The target is aldoketomutase, with this sequence: MLQFLHTRIRVSDLERTIAFYEKLGFELTKRMISPQGNQLAYVGIPGSKHLLELCWSADYDVQVPEDLMHTAIGVDDIMAACADLEAQGIEIWPENWKSALPAVPEGKSKIAFVTDPDGYEVELIENH

The starting antibody Fv, numbered sequentially along each of VH and VL, is: VH: QITLKESGPTLVKPTQTLTLTCTVSGFSLTDANVHWIRQPPGKALEWLGVIKFNGKKNYNAAFMSRLTITKDNSKNQVVLTMNNMDPVDTATYYCARSRIARFYLDYWGQGTLVTVSS VL: DIQMTQSPSSLSASVGDRVTITCKASQDIGMKVAWYQQKPGKAPKLLIYDTYFSFTGVPDRFSGSGYGTDFTFTISSLQPEDIATYFCQQLKSYPSTFGQGTKLEIK

The predicted pose of the binder on its target:
Amino acid sequence: MLQFLHTRIRVSDLERTIAFYEKLGFELTKRMISPQGNQLAYVGIPGSKHLLELCWSADYDVQVPEDLMHTAIGVDDIMAACADLEAQGIEIWPENWKSALPAVPEGKSKIAFVTDPDGYEVELIENH
Amino acid sequence: QITLKESGPTLVKPTQTLTLTCTVSGFSLTDANVHWIRQPPGKALEWLGVIKFNGKKNYNAAFMSRLTITKDNSKNQVVLTMNNMDPVDTATYYCARSRIARFYLDYWGQGTLVTVSS
Amino acid sequence: DIQMTQSPSSLSASVGDRVTITCKASQDIGMKVAWYQQKPGKAPKLLIYDTYFSFTGVPDRFSGSGYGTDFTFTISSLQPEDIATYFCQQLKSYPSTFGQGTKLEIK
Repeated sequence: MLQFLHTRIRVSDLERTIAFYEKLGFELTKRMISPQGNQLAYVGIPGSKHLLELCWSADYDVQVPEDLMHTAIGVDDIMAACADLEAQGIEIWPENWKSALPAVPEGKSKIAFVTDPDGYEVELIENH
Repeated sequence: QITLKESGPTLVKPTQTLTLTCTVSGFSLTDANVHWIRQPPGKALEWLGVIKFNGKKNYNAAFMSRLTITKDNSKNQVVLTMNNMDPVDTATYYCARSRIARFYLDYWGQGTLVTVSS
Repeated sequence: DIQMTQSPSSLSASVGDRVTITCKASQDIGMKVAWYQQKPGKAPKLLIYDTYFSFTGVPDRFSGSGYGTDFTFTISSLQPEDIATYFCQQLKSYPSTFGQGTKLEIK
């Protein structure tokens, strides 16, 4: 039996990144110091077991190349989610999401992206 | 309203160093990337390089030996320095913005023509 | 470096015509292309990004399509104000590179 427990990402400012994911509806579940001295914070969505492990250390130079990776979260109402995030100062891709998302044909997924403080993208996918 | 504006000398002699300043408004330099692009008269656009939201840089290898891009986030300024100018470097120089993780150039400055001649 | 080969170099068409401009990338760039409009003496303006997404304020007559190496930019019904040079840009890898442009004129 396998379980997919968490994914680690390196961050340049732990508190700033925690605040960003809280705007997306994540909750901080645990903090710890690893045996190697890394500062760790675990953020997750209520009702989902998988966690994002935020990892900070003073000597790590965080670099996120273009198109390296992204995470995805499902949302029940993508128009409401995008409006809420934009109101909190988070830029939405595509810029014309207010017209582009309603124009997505029936049977196709409505998607948007946001970018965290280090450049990691998060995809928003509307639940069916 | 997002704006970018290039400023600096319009005439430079061969071998001199060009310094151009891009002043931005309506966004923070910590929330976007700024690119430099040039267009020789009647020719295609050439991408010179980028300074990213976090201060990291990428330069076009063709210009890398004489090109430096820096920024001052508090002054809303991005600075292009290009050493050893040659008449072939005569062009209109633009600064332009891209988003942190998306690299199309959504807002451009008006451009400044730099002529390199004795 | 990825080269973008744009065609045609110039184009003359009538108001109301459908206009098509193409770019071919020297290697697979997925959907990482943007299209710009540049009027004489002015800075470029973004029209289409990531192959087919319209930038804010861009009229519906402008569209894009393609994937991989072959990309198309279309004006569905040419208007007098569309006189300009149009060019593509690949966004896949550094250095970012541009097509040489298509000068569009109205007869």

All structures and binding outcomes here are computed predictions, not assay measurements.

Problem: VH T30, in CDR-H1, has no steady contact with the target. What does T to R at position 30 do?

Solution: It is predicted to weaken binding, so the starting design remains the reference, the best design so far. The candidate has no reliable pose to show why.

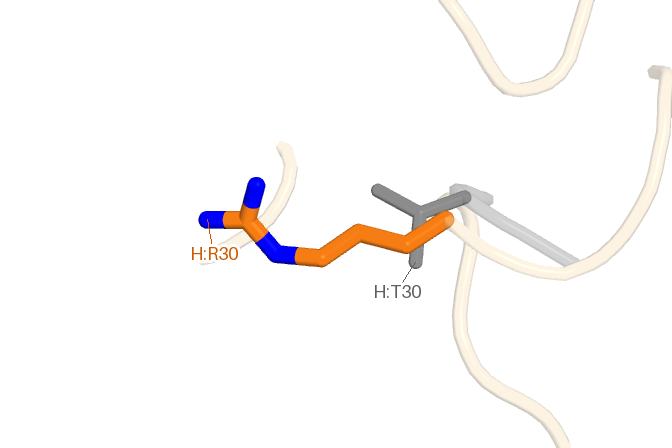
VH T to R at position 30, with the old side chain gray and the new one orange; target residues, blue in close-ups, are too distant to appear. The close-ups each come from a single predicted structure, whose polar contacts are dashed; a bond that most other predictions lack is treated as absent in the text.

Problem: VH F103, in CDR-H3, rests against target E66. How does F to R at position 103 fare?

Solution: The predicted effect is negative. Arginine could in principle pair with glutamate, but its placement is uncertain, and losing the ring's packing may cost more.

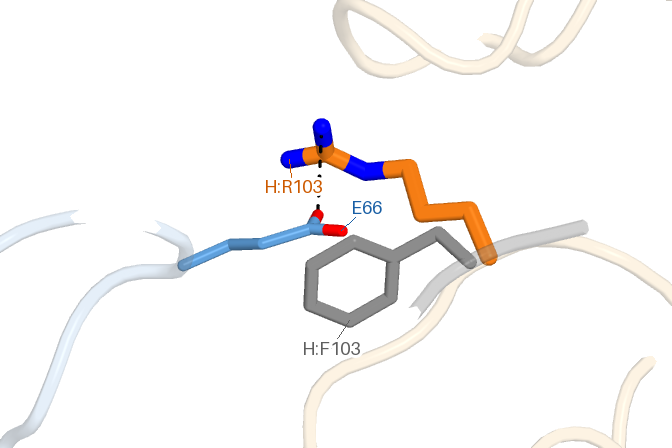
VH F to R at position 103, beside target E66.

Problem: VH F103 touches target E66, and VH Y104 lies against target W93. What if F to R at position 103 comes with Y to D at position 104?

Solution: The pair brings a large predicted loss, with no dependable pose. Since the arginine alone costs less, aspartate probably adds harm, perhaps by trading aromatic packing for negative charge near an acidic surface.

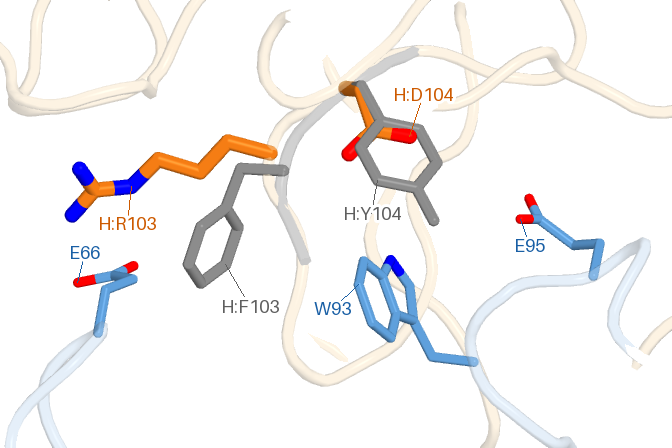
VH F to R at position 103 and Y to D at position 104, overlaid on the reference pose with target E66, W93 and E95.

Problem: VH R99, in CDR-H3, forms a salt bridge with target E91 and a hydrogen bond to the backbone of target I92. What follows from R to P at position 99?

Solution: This mutation is expected to hurt badly. The pose is unresolved, but proline can supply neither interaction and may also distort the loop.

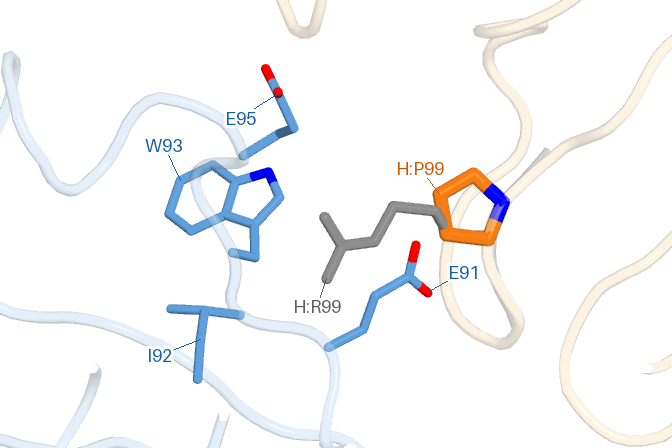
VH R to P at position 99, with target E91, I92, W93 and E95.

Problem: VH K56, in CDR-H2, forms a salt bridge with target D61 and touches target Q63, while VH F103 meets target E66. What about K to I at position 56 with F to P at position 103?

Solution: Binding is predicted to weaken greatly, and no trustworthy pose emerges. A lost charge pair or a constrained CDR-H3 could be responsible; their effects cannot be separated.

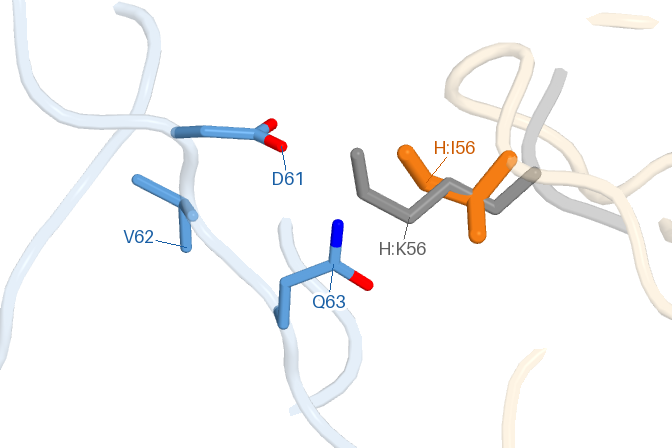
VH K to I at position 56, with target D61, V62 and Q63.

Problem: In CDR-H3, VH I100 contacts target T115, while VH R102 lies against target W93 and pairs with target E121. How do I to Y at position 100 and R to I at position 102 fare together?

Solution: The candidate is far inferior by the score. Crowding by tyrosine or removal of the salt bridge might explain this, but the pose is too uncertain to tell.

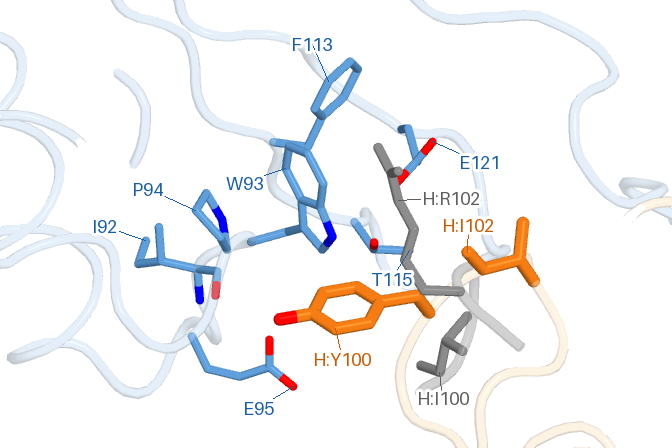
VH I to Y at position 100 and R to I at position 102, overlaid on the reference pose near target W93, F113, T115 and E121.

Problem: VL F53, in CDR-L2, sits against target W93 and P94. What does F to Y at position 53 do?

Solution: It is predicted to strengthen binding, and this candidate becomes the reference. Tyrosine keeps the same contacts, so they do not explain the gain; its hydroxyl may suit a partly exposed site.

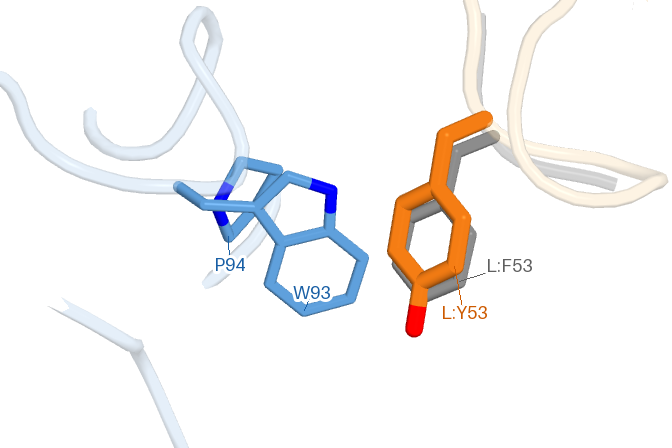
VL F to Y at position 53, with target W93 and P94.

Problem: VH T30 still lacks a steady target partner. How does T to R at position 30 fare on this reference?

Solution: The result is a predicted loss. The arginine only grazes target R16, a like charge that probably offers it little.

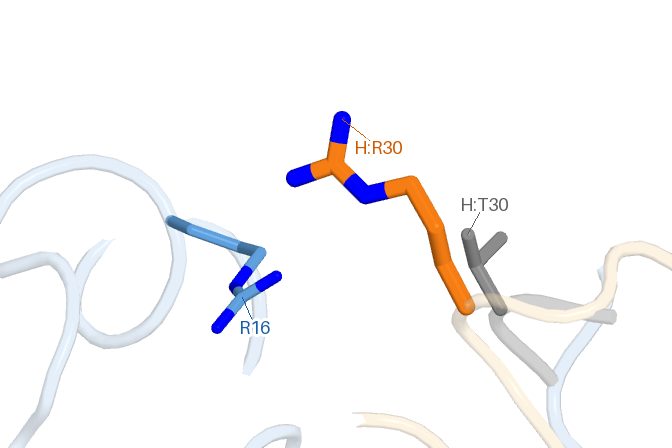
VH T to R at position 30, near target R16.

Problem: VH A101, in CDR-H3, nestles against target T115 and E121. What comes of A to Q at position 101?

Solution: Predicted binding is essentially unchanged, and the reference stays. Glutamine hydrogen-bonds to the backbone of target V64, E66 and G119. VH R99 and VL T56 gain contacts with target E95, but VL D50 loses its hydrogen bond to target W93, so the changes may cancel.

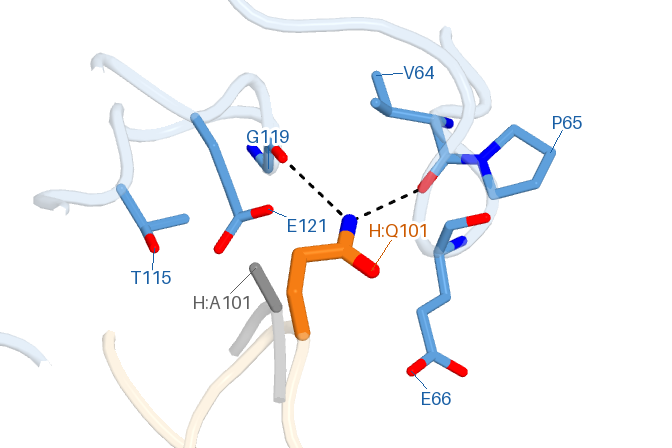
VH A to Q at position 101, with target V64, E66, T115, G119 and E121.

Problem: VH D106, in CDR-H3, makes no consistent target contact. What is the effect of D to N at position 106?

Solution: The predicted effect is positive, and the mutation joins the reference. Asparagine only brushes target E91 and E95, so relief of charge repulsion is the likely reason. VL T56 gains a hydrogen bond to the target E95 backbone, while VH A101, VL D50 and VL Y53 lose contacts with target T115, W93 and P94, respectively.

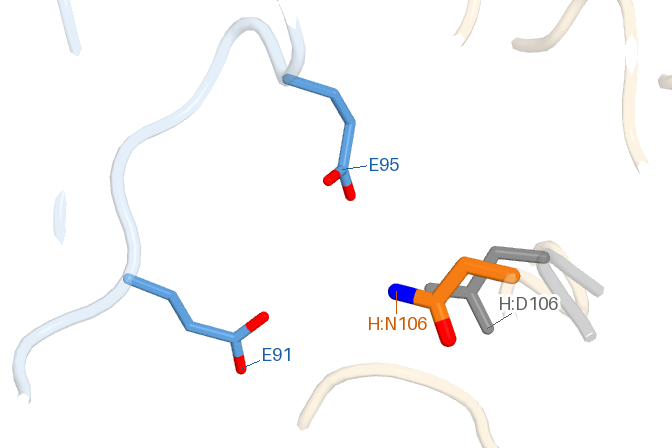
VH D to N at position 106, near target E91 and E95.

Problem: VH R99 now hydrogen-bonds to the backbone of target E91 and I92, touches target W93 and pairs with target E95; VH A101 touches target E121. What about R to Y at position 99 with A to F at position 101?

Solution: Together they are expected to hurt severely. With no reliable pose, both the lost positive charge and the bulk of the rings remain possible causes.

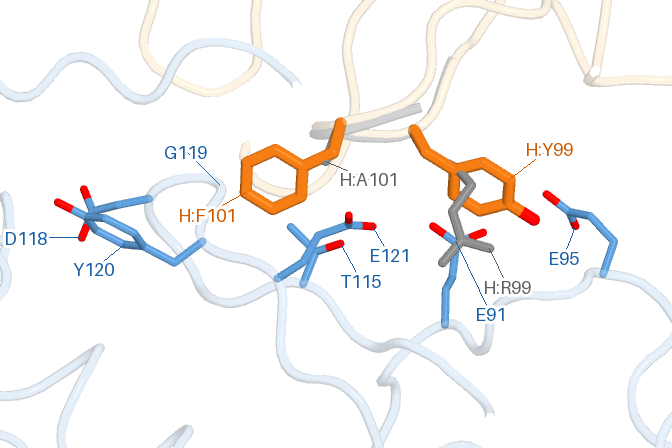
VH R to Y at position 99 and A to F at position 101, overlaid on the reference pose near target E91, E95, T115 and E121.

Problem: VH A101 contacts only target E121 in this reference. What does A to Q at position 101 do here?

Solution: It yields a large predicted gain and is carried forward. Glutamine keeps that contact, lies against target G119 and hydrogen-bonds to the backbone of target V64, E66 and G119. The same bonds bring no net benefit alongside VH D106, so their value seems to depend on VH N106.

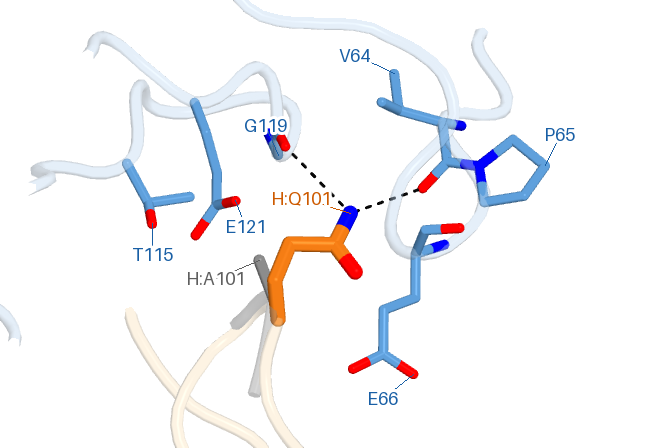
VH A to Q at position 101, among target V64, E66, G119 and E121.

Problem: VL F55, in CDR-L2, leans on target E95. How does F to E at position 55 fare?

Solution: It is predicted to weaken binding sharply. The new glutamate still touches target E95, and the like charges probably repel. VL T56 gains a hydrogen bond to the target N96 backbone, but VH R99 loses packing and a salt bridge with target E91.

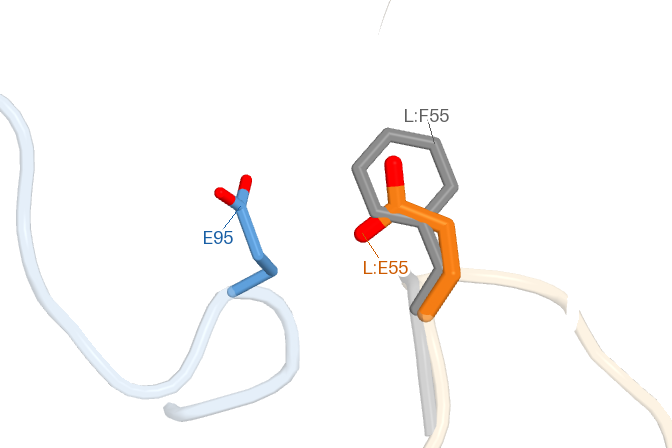
VL F to E at position 55, beside target E95.

Problem: VH F53, in CDR-H2, rests on target D118. What follows from F to Y at position 53 of this chain?

Solution: The candidate is inferior by the score. Tyrosine keeps the packing and adds a hydrogen bond to the target D118 backbone, which may not repay the cost of stripping water from the hydroxyl.

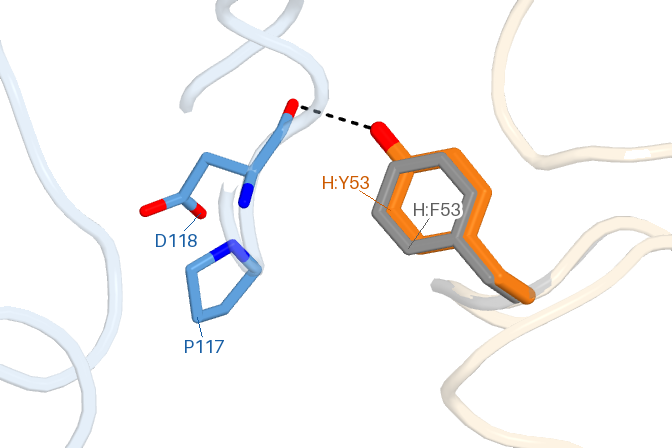
VH F to Y at position 53, with target P117 and D118.

Problem: VH T30 now grazes target R16, and VH F103 lies against target E66. What happens with T to R at position 30 plus F to K at position 103?

Solution: The pair is expected to help, and the candidate becomes the reference. VH R30 presses against target R16 despite their like charges, VH K103 only skims target E66, and VH R99 and R102 lose salt bridges with target E91 and E121, respectively. These contacts do not explain the gain. Extra positive charge may suit the acidic site, but neither mutation can be credited alone.

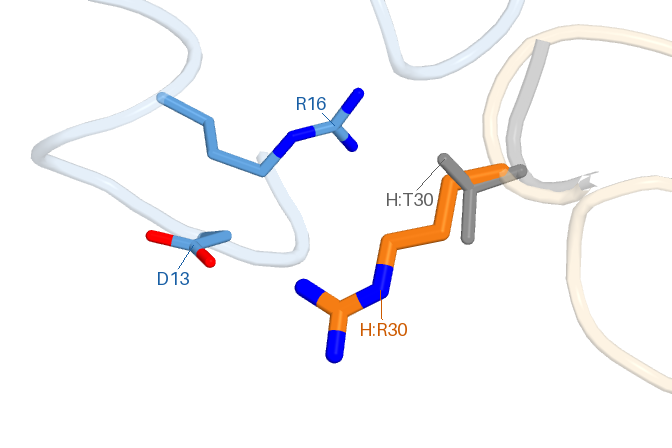
VH T to R at position 30, with target D13 and R16.

Problem: VH Y104 now hydrogen-bonds to target W93 and E95 and rests against the latter. What does Y to H at position 104 do?

Solution: A predicted loss follows, so tyrosine stays. Histidine keeps only the hydrogen bond to target E95, suggesting that its smaller ring fills the site less well. VL Y49 gains a hydrogen bond to target W93, but VH R99, VH R102 and VL S54 lose interactions with target E95, W93 and N96, respectively.

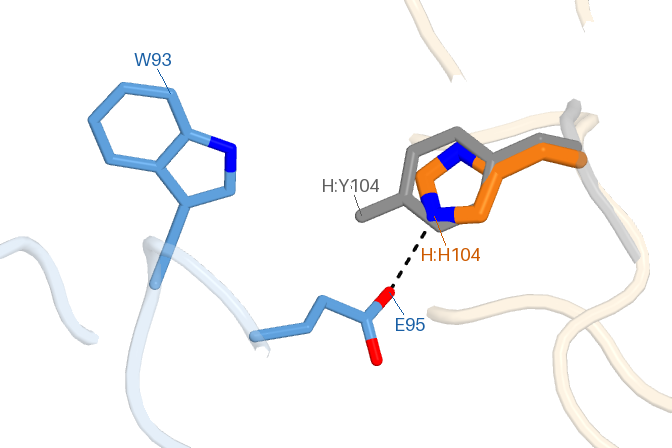
VH Y to H at position 104, with target W93 and E95.

The best design overall, far superior to the start by the score, carries VL Y53 and VH R30, Q101, K103 and N106: VH: QITLKESGPTLVKPTQTLTLTCTVSGFSLRDANVHWIRQPPGKALEWLGVIKFNGKKNYNAAFMSRLTITKDNSKNQVVLTMNNMDPVDTATYYCARSRIQRKYLNYWGQGTLVTVSS VL: DIQMTQSPSSLSASVGDRVTITCKASQDIGMKVAWYQQKPGKAPKLLIYDTYYSFTGVPDRFSGSGYGTDFTFTISSLQPEDIATYFCQQLKSYPSTFGQGTKLEIK

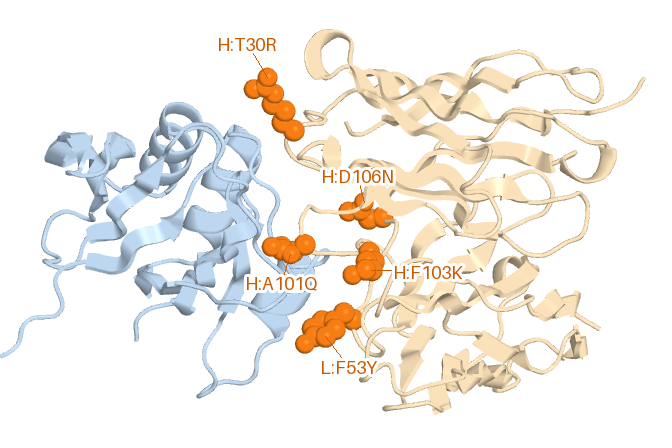
The final complex, with the target pale blue, the binder pale orange and side chains that differ from the start as orange spheres.

The predictions favor meeting this acidic site with positive and neutral polar side chains. VH K56, R97 and R99 form salt bridges with target D61, E91 and E95, respectively, and VH Q101 reaches the target backbone, paying off when VH N106 replaces aspartate. Around target W93 and E95, they favor aromatic rings at VH Y104 and VL Y49, Y53 and F55, while target D118 prefers phenylalanine to tyrosine at VH position 53. VH R30 and K103 are supported only as a pair. The predictions argue against acidic side chains near target E91 and E95, replacing VH R99, putting proline in CDR-H3 at the positions tried, and assuming that an extra hydrogen bond always helps.